# Side-chain substitutions in a nanobody against a bacterial dehydratase

A glycine lies within a surface helix of the target, leaving the backbone open where a side chain would usually project. The target is a putative bacterial pterin-4-alpha-carbinolamine dehydratase, and the binder was a nanobody (VHH) directed at this helical face.

Target sequence: MAATKLSDDEVQQHMTHLPGWSRQGDSITRQYQFADFDHALEFVIAVGRAAEDVKHHPDMDIRYNKVTLTLTTHDAGGLTEADMEMAASADGAADALGAS

Starting nanobody: EVQLVESGGGLVQPGGSLRLSCAASGRDFSSFILAWYRQAPGKGRELVAGIAHSGLTSYADSVKGRFTISRDNAKNTLYLQMNSLRPEDTAVYYCVALGNNRVYVPASGGPGGMYWGQGTLVTVSS

All structures and binding effects described here were computed, and none was observed in an experiment. Residues are numbered sequentially along each chain, without an antibody numbering scheme.

In the starting model, that glycine, target G92, lay against L98 and M114 of the binder's CDR3, while binder N100 met target R49. I33 of CDR1 rested on target A46, A93 and L97. In CDR2, S54 hydrogen-bonded to target E42, the backbone of T57 bonded to target H39, and L56 covered target D38, H39 and E42. From the framework, Y37 hydrogen-bonded to target D95 and L47 touched target A96.

Each trial was built on the best design so far, called the baseline, and compared with it.

## Trial 1: G50→I/L98→Q/M114→S

The substitutions G50→I/L98→Q/M114→S gave a much poorer predicted binder and were discarded. Binder G50, in CDR2, had only grazed target A96, while binder L98 and M114 had covered target G92. The variant could not be placed reliably on the target, so its contacts were unknown. Isoleucine may have crowded a tight space, and the polar replacements may have been ill suited to a nonpolar patch, but these effects could not be separated.

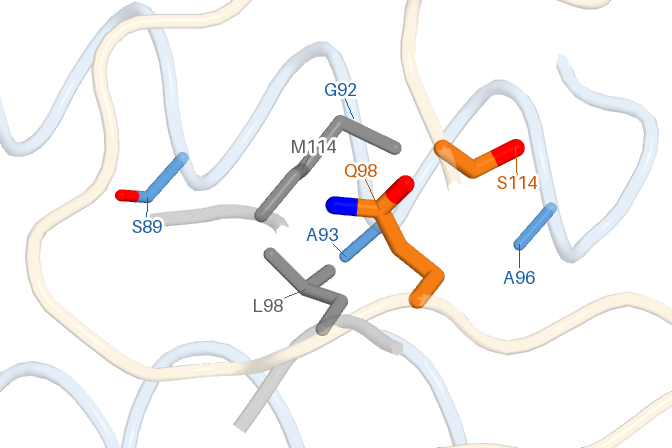
L98→Q and M114→S, with old side chains in gray, new ones in orange, and target S89, G92, A93 and A96 in blue. Dashes in these pictures mark polar contacts in a single prediction; the description keeps to bonds found in a majority of the models.

## Trial 2: I33→M

I33→M, in CDR1, was expected to hurt binding, and the baseline kept isoleucine. Methionine touched the same target residues, A46, A93 and L97. Elsewhere, binder H53 gained a hydrogen bond to target R49, and binder Y104 reached target E85. These contacts did not explain the decline. One possibility is that a flexible methionine cost more to hold in place than the branched isoleucine.

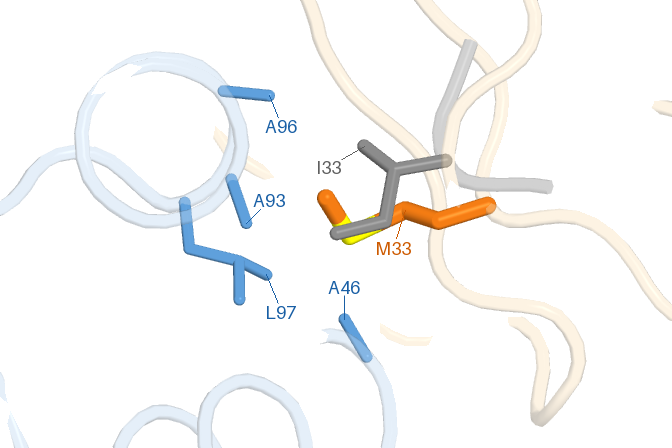
I33→M beside target A46, A93, A96 and L97.

## Trial 3: G50→A

G50→A alone made the nanobody a much poorer predicted binder, so glycine stayed. The added methyl group pressed against target A96, but binder T57 lost its backbone hydrogen bond to target H39, and binder S58 parted from target L97. Even this small side chain seemed to prop CDR2 away from the surface. Crowding at binder position 50 could therefore also have contributed to the result of trial 1.

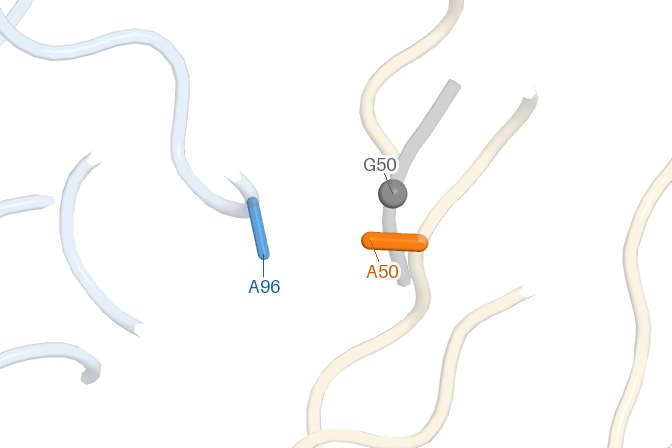
G50→A next to target A96.

## Trial 4: S58→A/V103→K

With S58→A/V103→K, the design was a better predicted binder and became the baseline. Binder residue 58 lay against target L97 both before and after, and a methyl group is plausibly a better neighbor for leucine than a hydroxyl. Residue 103, in CDR3, had no lasting contact with the target in either form. Lysine might still have suited an exposed position near an acidic protein, so neither substitution could take sole credit.

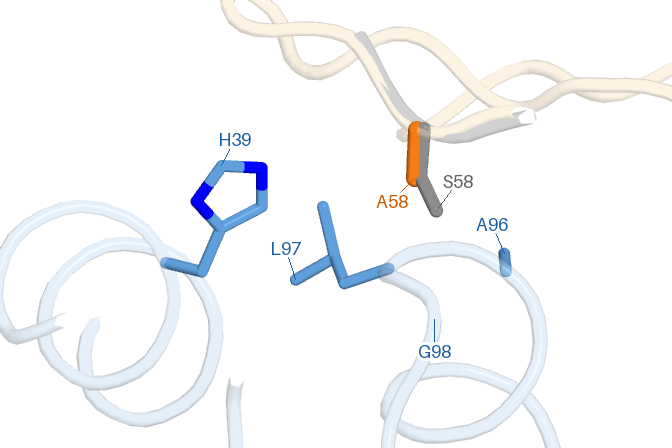
S58→A with target H39, A96, L97 and G98.

## Trial 5: T57→A/L98→I/N101→P

The combination T57→A/L98→I/N101→P was expected to help, and all three substitutions were carried forward. The largest change in contacts came in CDR3. Binder N101 had made no stable contact, whereas proline settled among target A50, V54, E85, M86 and S89. Its compact nonpolar ring probably suited this hollow between helices and may also have stiffened the loop.

Binder I98 kept the contact with target G92 and extended it to A93. Binder A57 preserved the hydrogen bond to target H39, as is reasonable for a bond made through the backbone. The share of each substitution in the gain was not resolved.

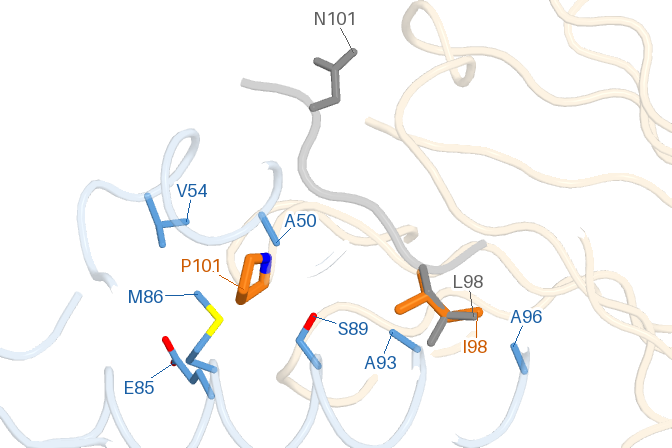
N101→P and L98→I among target A50, V54, E85, M86, S89, A93 and A96, with the old binder laid onto the new pose.

## Trial 6: M114→A

M114→A yielded a better predicted binder and joined the baseline. Shortening this CDR3 side chain removed its contact with target G92, while binder Y104 came to rest on target M84 and E85. Methionine's contact was evidently dispensable. The smaller residue may have let the loop settle more comfortably, although the new tyrosine contacts were not necessarily the cause of the gain.

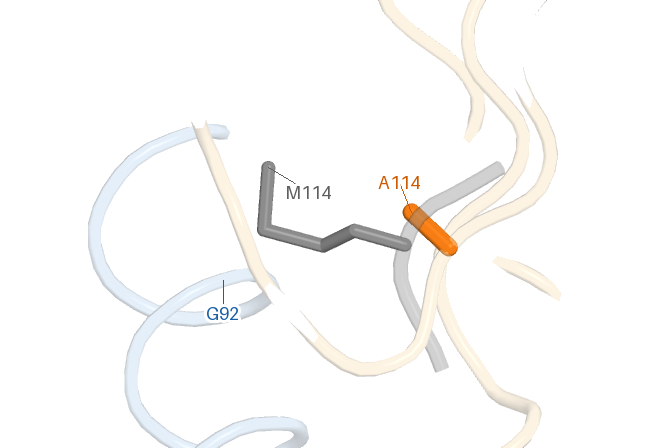
M114→A near target G92.

## Trial 7: G99→Q/G110→S/G113→F

Together, G99→Q/G110→S/G113→F were expected to hurt greatly, and the CDR3 glycines were retained. Binder G99 and G113 had only brushed the target. Now Q99 made a backbone hydrogen bond to target S89 and F113 leaned on target A88, while binder residue 110 still had no stable contact.

Elsewhere, binder Y37 and N100 gained packing against target D95 and A50, respectively, but binder S31 left target R49 and binder Y104 left target M84 and A88. Glycine permits close approaches and unusual backbone angles, so replacing several at once may have distorted the loop.

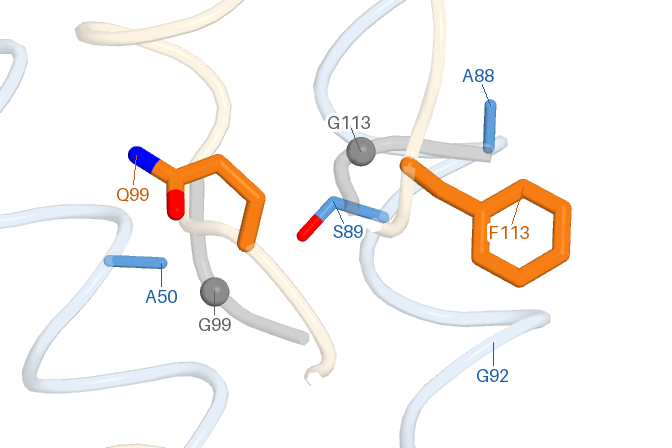
G113→F and G99→Q with target A50, A88, S89 and G92.

## Trial 8: A52→Y/P101→W

A52→Y/P101→W produced a much poorer predicted binder and was set aside. In CDR2, tyrosine kept alanine's contact with target E42 and also reached target L97, which binder I33 no longer touched. Tryptophan retained only target E85 and S89 from the patch that proline had covered. Binder S31 also lost target R49, and binder Y104 lost target M84. One or both aromatic rings were probably too large for a closely fitted interface.

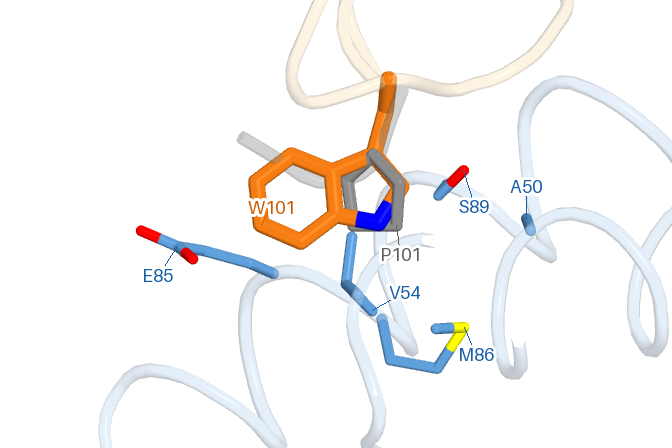
P101→W beside target A50, V54, E85, M86 and S89.

## Trial 9: A58→R/N100→P

The pair A58→R/N100→P was expected to hurt, leaving the baseline unchanged. Arginine touched target G98 as well as L97. Proline met target A50 and D53, where asparagine had merely skimmed target S89, and binder G99 gained a backbone hydrogen bond to that serine.

Against this, binder P101 lost target A50, binder R102 lost target V54, and binder Y104 lost target M84. Consecutive prolines may have bent CDR3 away from its earlier fit, though a cost from arginine could not be excluded.

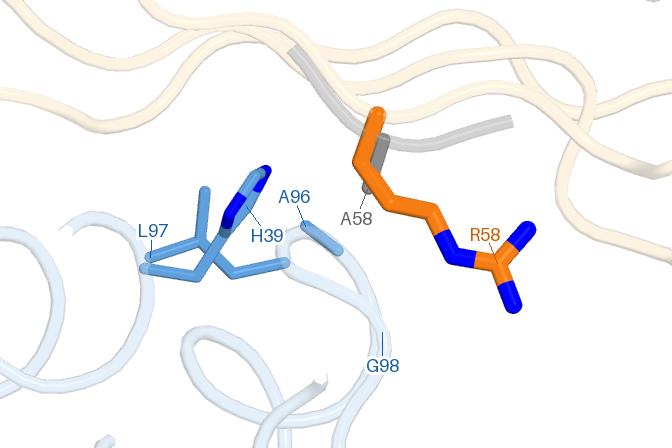
A58→R with target H39, A96, L97 and G98.

## Trial 10: G50→R/Y104→Q

After G50→R/Y104→Q, the nanobody was a much poorer predicted binder, and neither substitution was kept. Binder G50 had sat just within reach of target A96, and binder Y104 had lain on target M84, E85 and A88. No dependable model of the new complex emerged. Since alanine alone had been very costly at binder position 50, arginine was the likelier culprit.

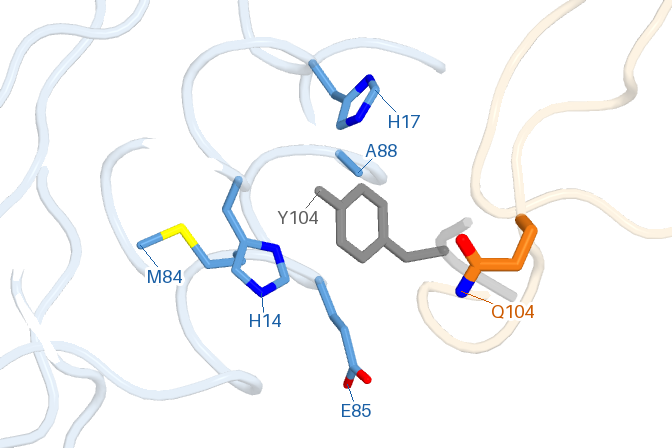
Y104→Q with target H14, H17, M84, E85 and A88.

## Trial 11: A57→T/P101→N/Y104→G

A57→T/P101→N/Y104→G was expected to hurt and was not adopted. The backbone of binder residue 57 again held its bond to target H39. Asparagine at binder position 101 gave up proline's whole patch for a glancing contact with target D53, and glycine at 104 lost the tyrosine's contacts with target M84, E85 and A88. Emptying the hollow between the helices was a plausible cause, but this trial alone could not apportion the loss.

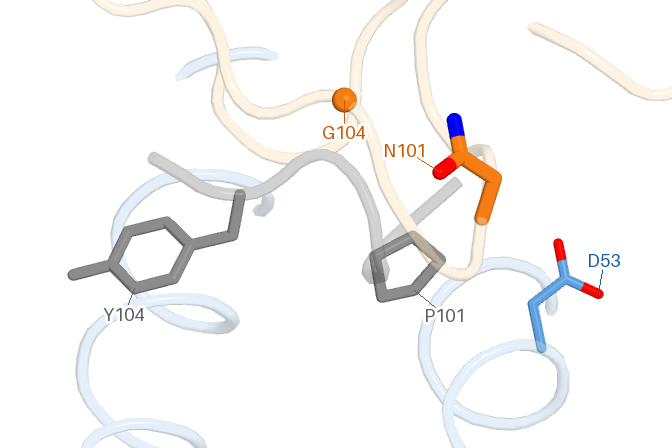
P101→N and Y104→G with target D53, the old binder superimposed on the new pose.

## Trial 12: G99→Q

On its own, G99→Q gave a poorer predicted binder and was dropped. Glycine had lightly touched target A50 and S89. Glutamine made fuller contact with target A50, while binder Y104 lost target M84. This stretch of CDR3 seemed to need glycine's small size or backbone freedom. The decline was milder than in trial 7, suggesting that one or both of the other substitutions had added to the cost there.

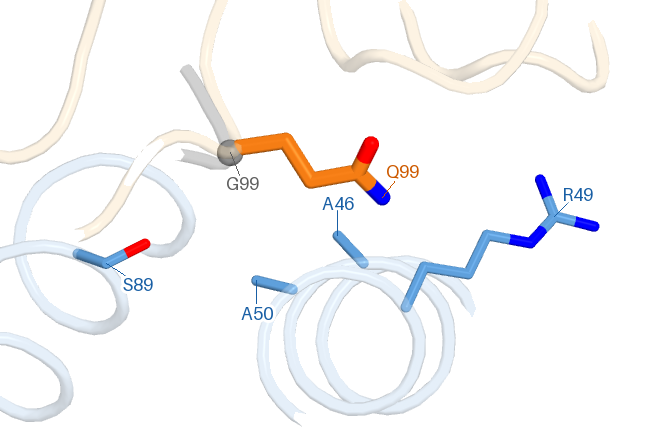
G99→Q near target A46, R49, A50 and S89.

## Trial 13: S54→K/G112→L

The substitutions S54→K/G112→L were expected to hurt, so the baseline stood. Binder S54 had hydrogen-bonded to target E42, whereas lysine hardly reached it despite having the complementary charge. In CDR3, G112 had skimmed target A88, S89 and G92, and leucine now rested on A88. Binder Y104 lost target M84. The missing hydrogen bond, the added bulk or both could have been responsible.

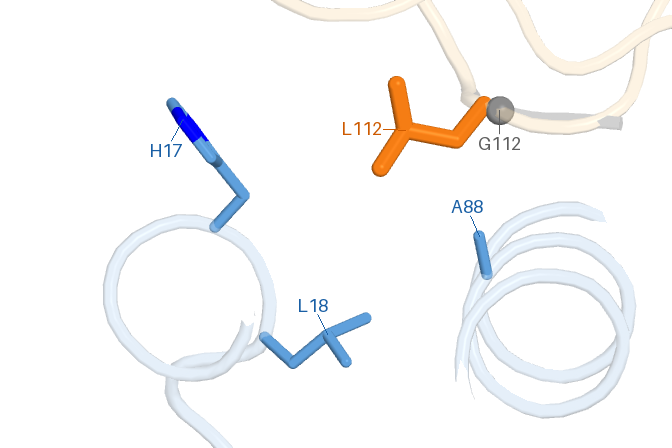
G112→L beside target H17, L18 and A88.

## Trial 14: S54→E

S54→E resulted in a poorer predicted binder, and serine remained. The hydrogen bond to target E42 gave way to a marginal contact, and binder Y104 again lost target M84. Glutamate placed a negative charge near another carboxylate. Because lysine had also failed to keep the bond, the simplest inference was that this position favored a short hydrogen-bond donor over a long side chain of either charge.

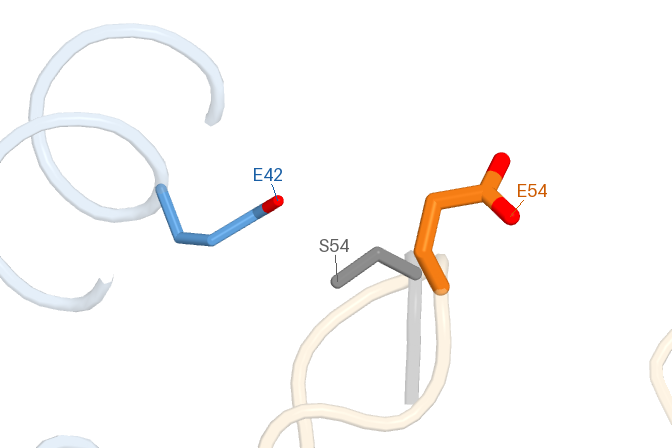
S54→E next to target E42.

## Trial 15: A57→I/P101→R

A57→I/P101→R was expected to hurt severely and was rejected. Isoleucine preserved the backbone bond to target H39, but arginine found no stable contact in place of proline's. Binder Y104 lost target M84 and A88, while binder Y37 and N100 gained packing against target D95 and A50, respectively. Like tryptophan and asparagine, arginine did not reproduce proline's fit, although each had been tested alongside other substitutions.

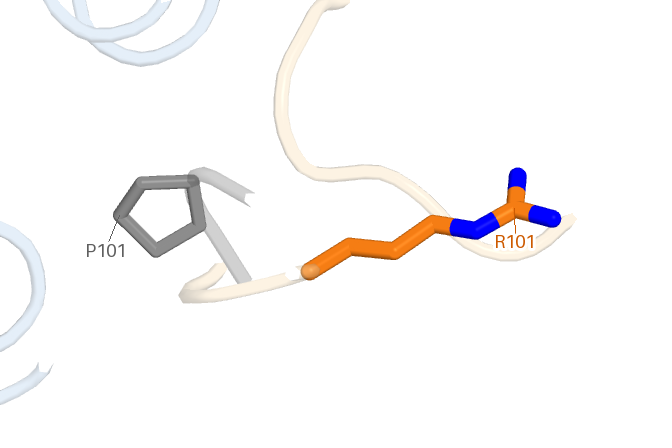
P101→R, with the old binder laid onto the new pose and no target residue close enough to be drawn.

## Trial 16: S31→G/Y104→G

S31→G/Y104→G made a better predicted binder, and both substitutions were kept. In CDR1, S31 had rested on target R49, whereas glycine only grazed target A46 and R49. Removing the CDR3 tyrosine eliminated its contacts with target M84, E85 and A88. These losses did not explain the gain, though the glycines may have relieved strain in the loops.

Y104→G had also been part of trial 11. Its presence in an improved design pointed toward P101→N, or possibly A57→T, as the source of that earlier decline.

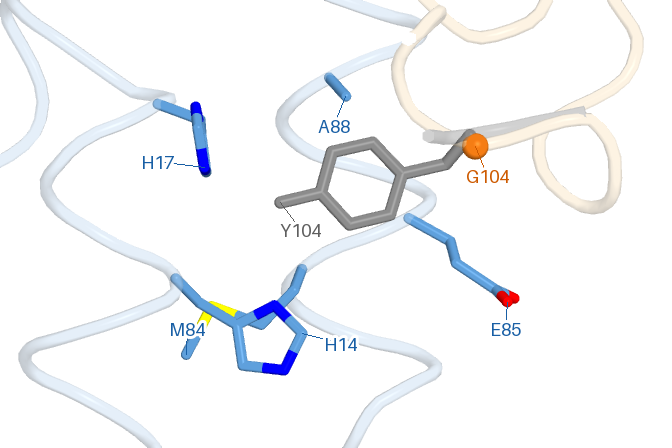
Y104→G with target H14, H17, M84, E85 and A88.

## The final design

The design from trial 16 was the best overall and a much better predicted binder than the starting nanobody. It carried S31→G/T57→A/S58→A/L98→I/N101→P/V103→K/Y104→G/M114→A, and its interface was modelled with confidence.

Final sequence: EVQLVESGGGLVQPGGSLRLSCAASGRDFSGFILAWYRQAPGKGRELVAGIAHSGLAAYADSVKGRFTISRDNAKNTLYLQMNSLRPEDTAVYYCVAIGNPRKGVPASGGPGGAYWGQGTLVTVSS

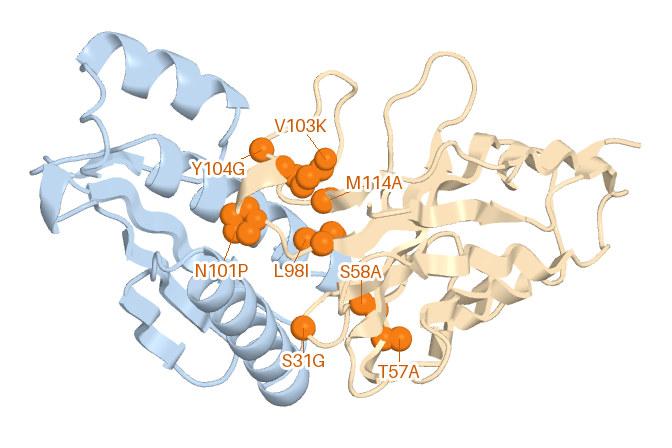
The whole final complex, with the target in pale blue, the binder in pale orange, and side chains that differ from the start as orange spheres.

## What this target wants from a binder

The predictions favored compact nonpolar side chains against these alanine-rich helices. Binder P101 occupied the patch formed by target A50, V54, E85, M86 and S89, with binder R102 also touching V54. Binder I98 and P111 covered target G92, while binder I33, L47 and A58 together covered target A46, A96 and L97.

Polar contacts completed the modelled interface. Binder S54 offered a short hydroxyl side chain to target E42, flanked by binder A52 and L56. The backbone of binder residue 57 bonded to target H39 with every side chain tried. Binder Y37 hydrogen-bonded to target D95, and binder R27 formed a salt bridge with target D53, though neither position was varied.

The predictions also favored leaving room, with glycine at binder positions 50 and 99, alanine at 114, and glycines at 31 and 104 as a pair. They disfavored methionine at 33, long charged residues at 54, every design that replaced P101 and, strongly, every design with a side chain at 50. Added bulk often made a new contact while displacing existing ones, and the better predicted binders generally used small side chains that could lie close to the helices.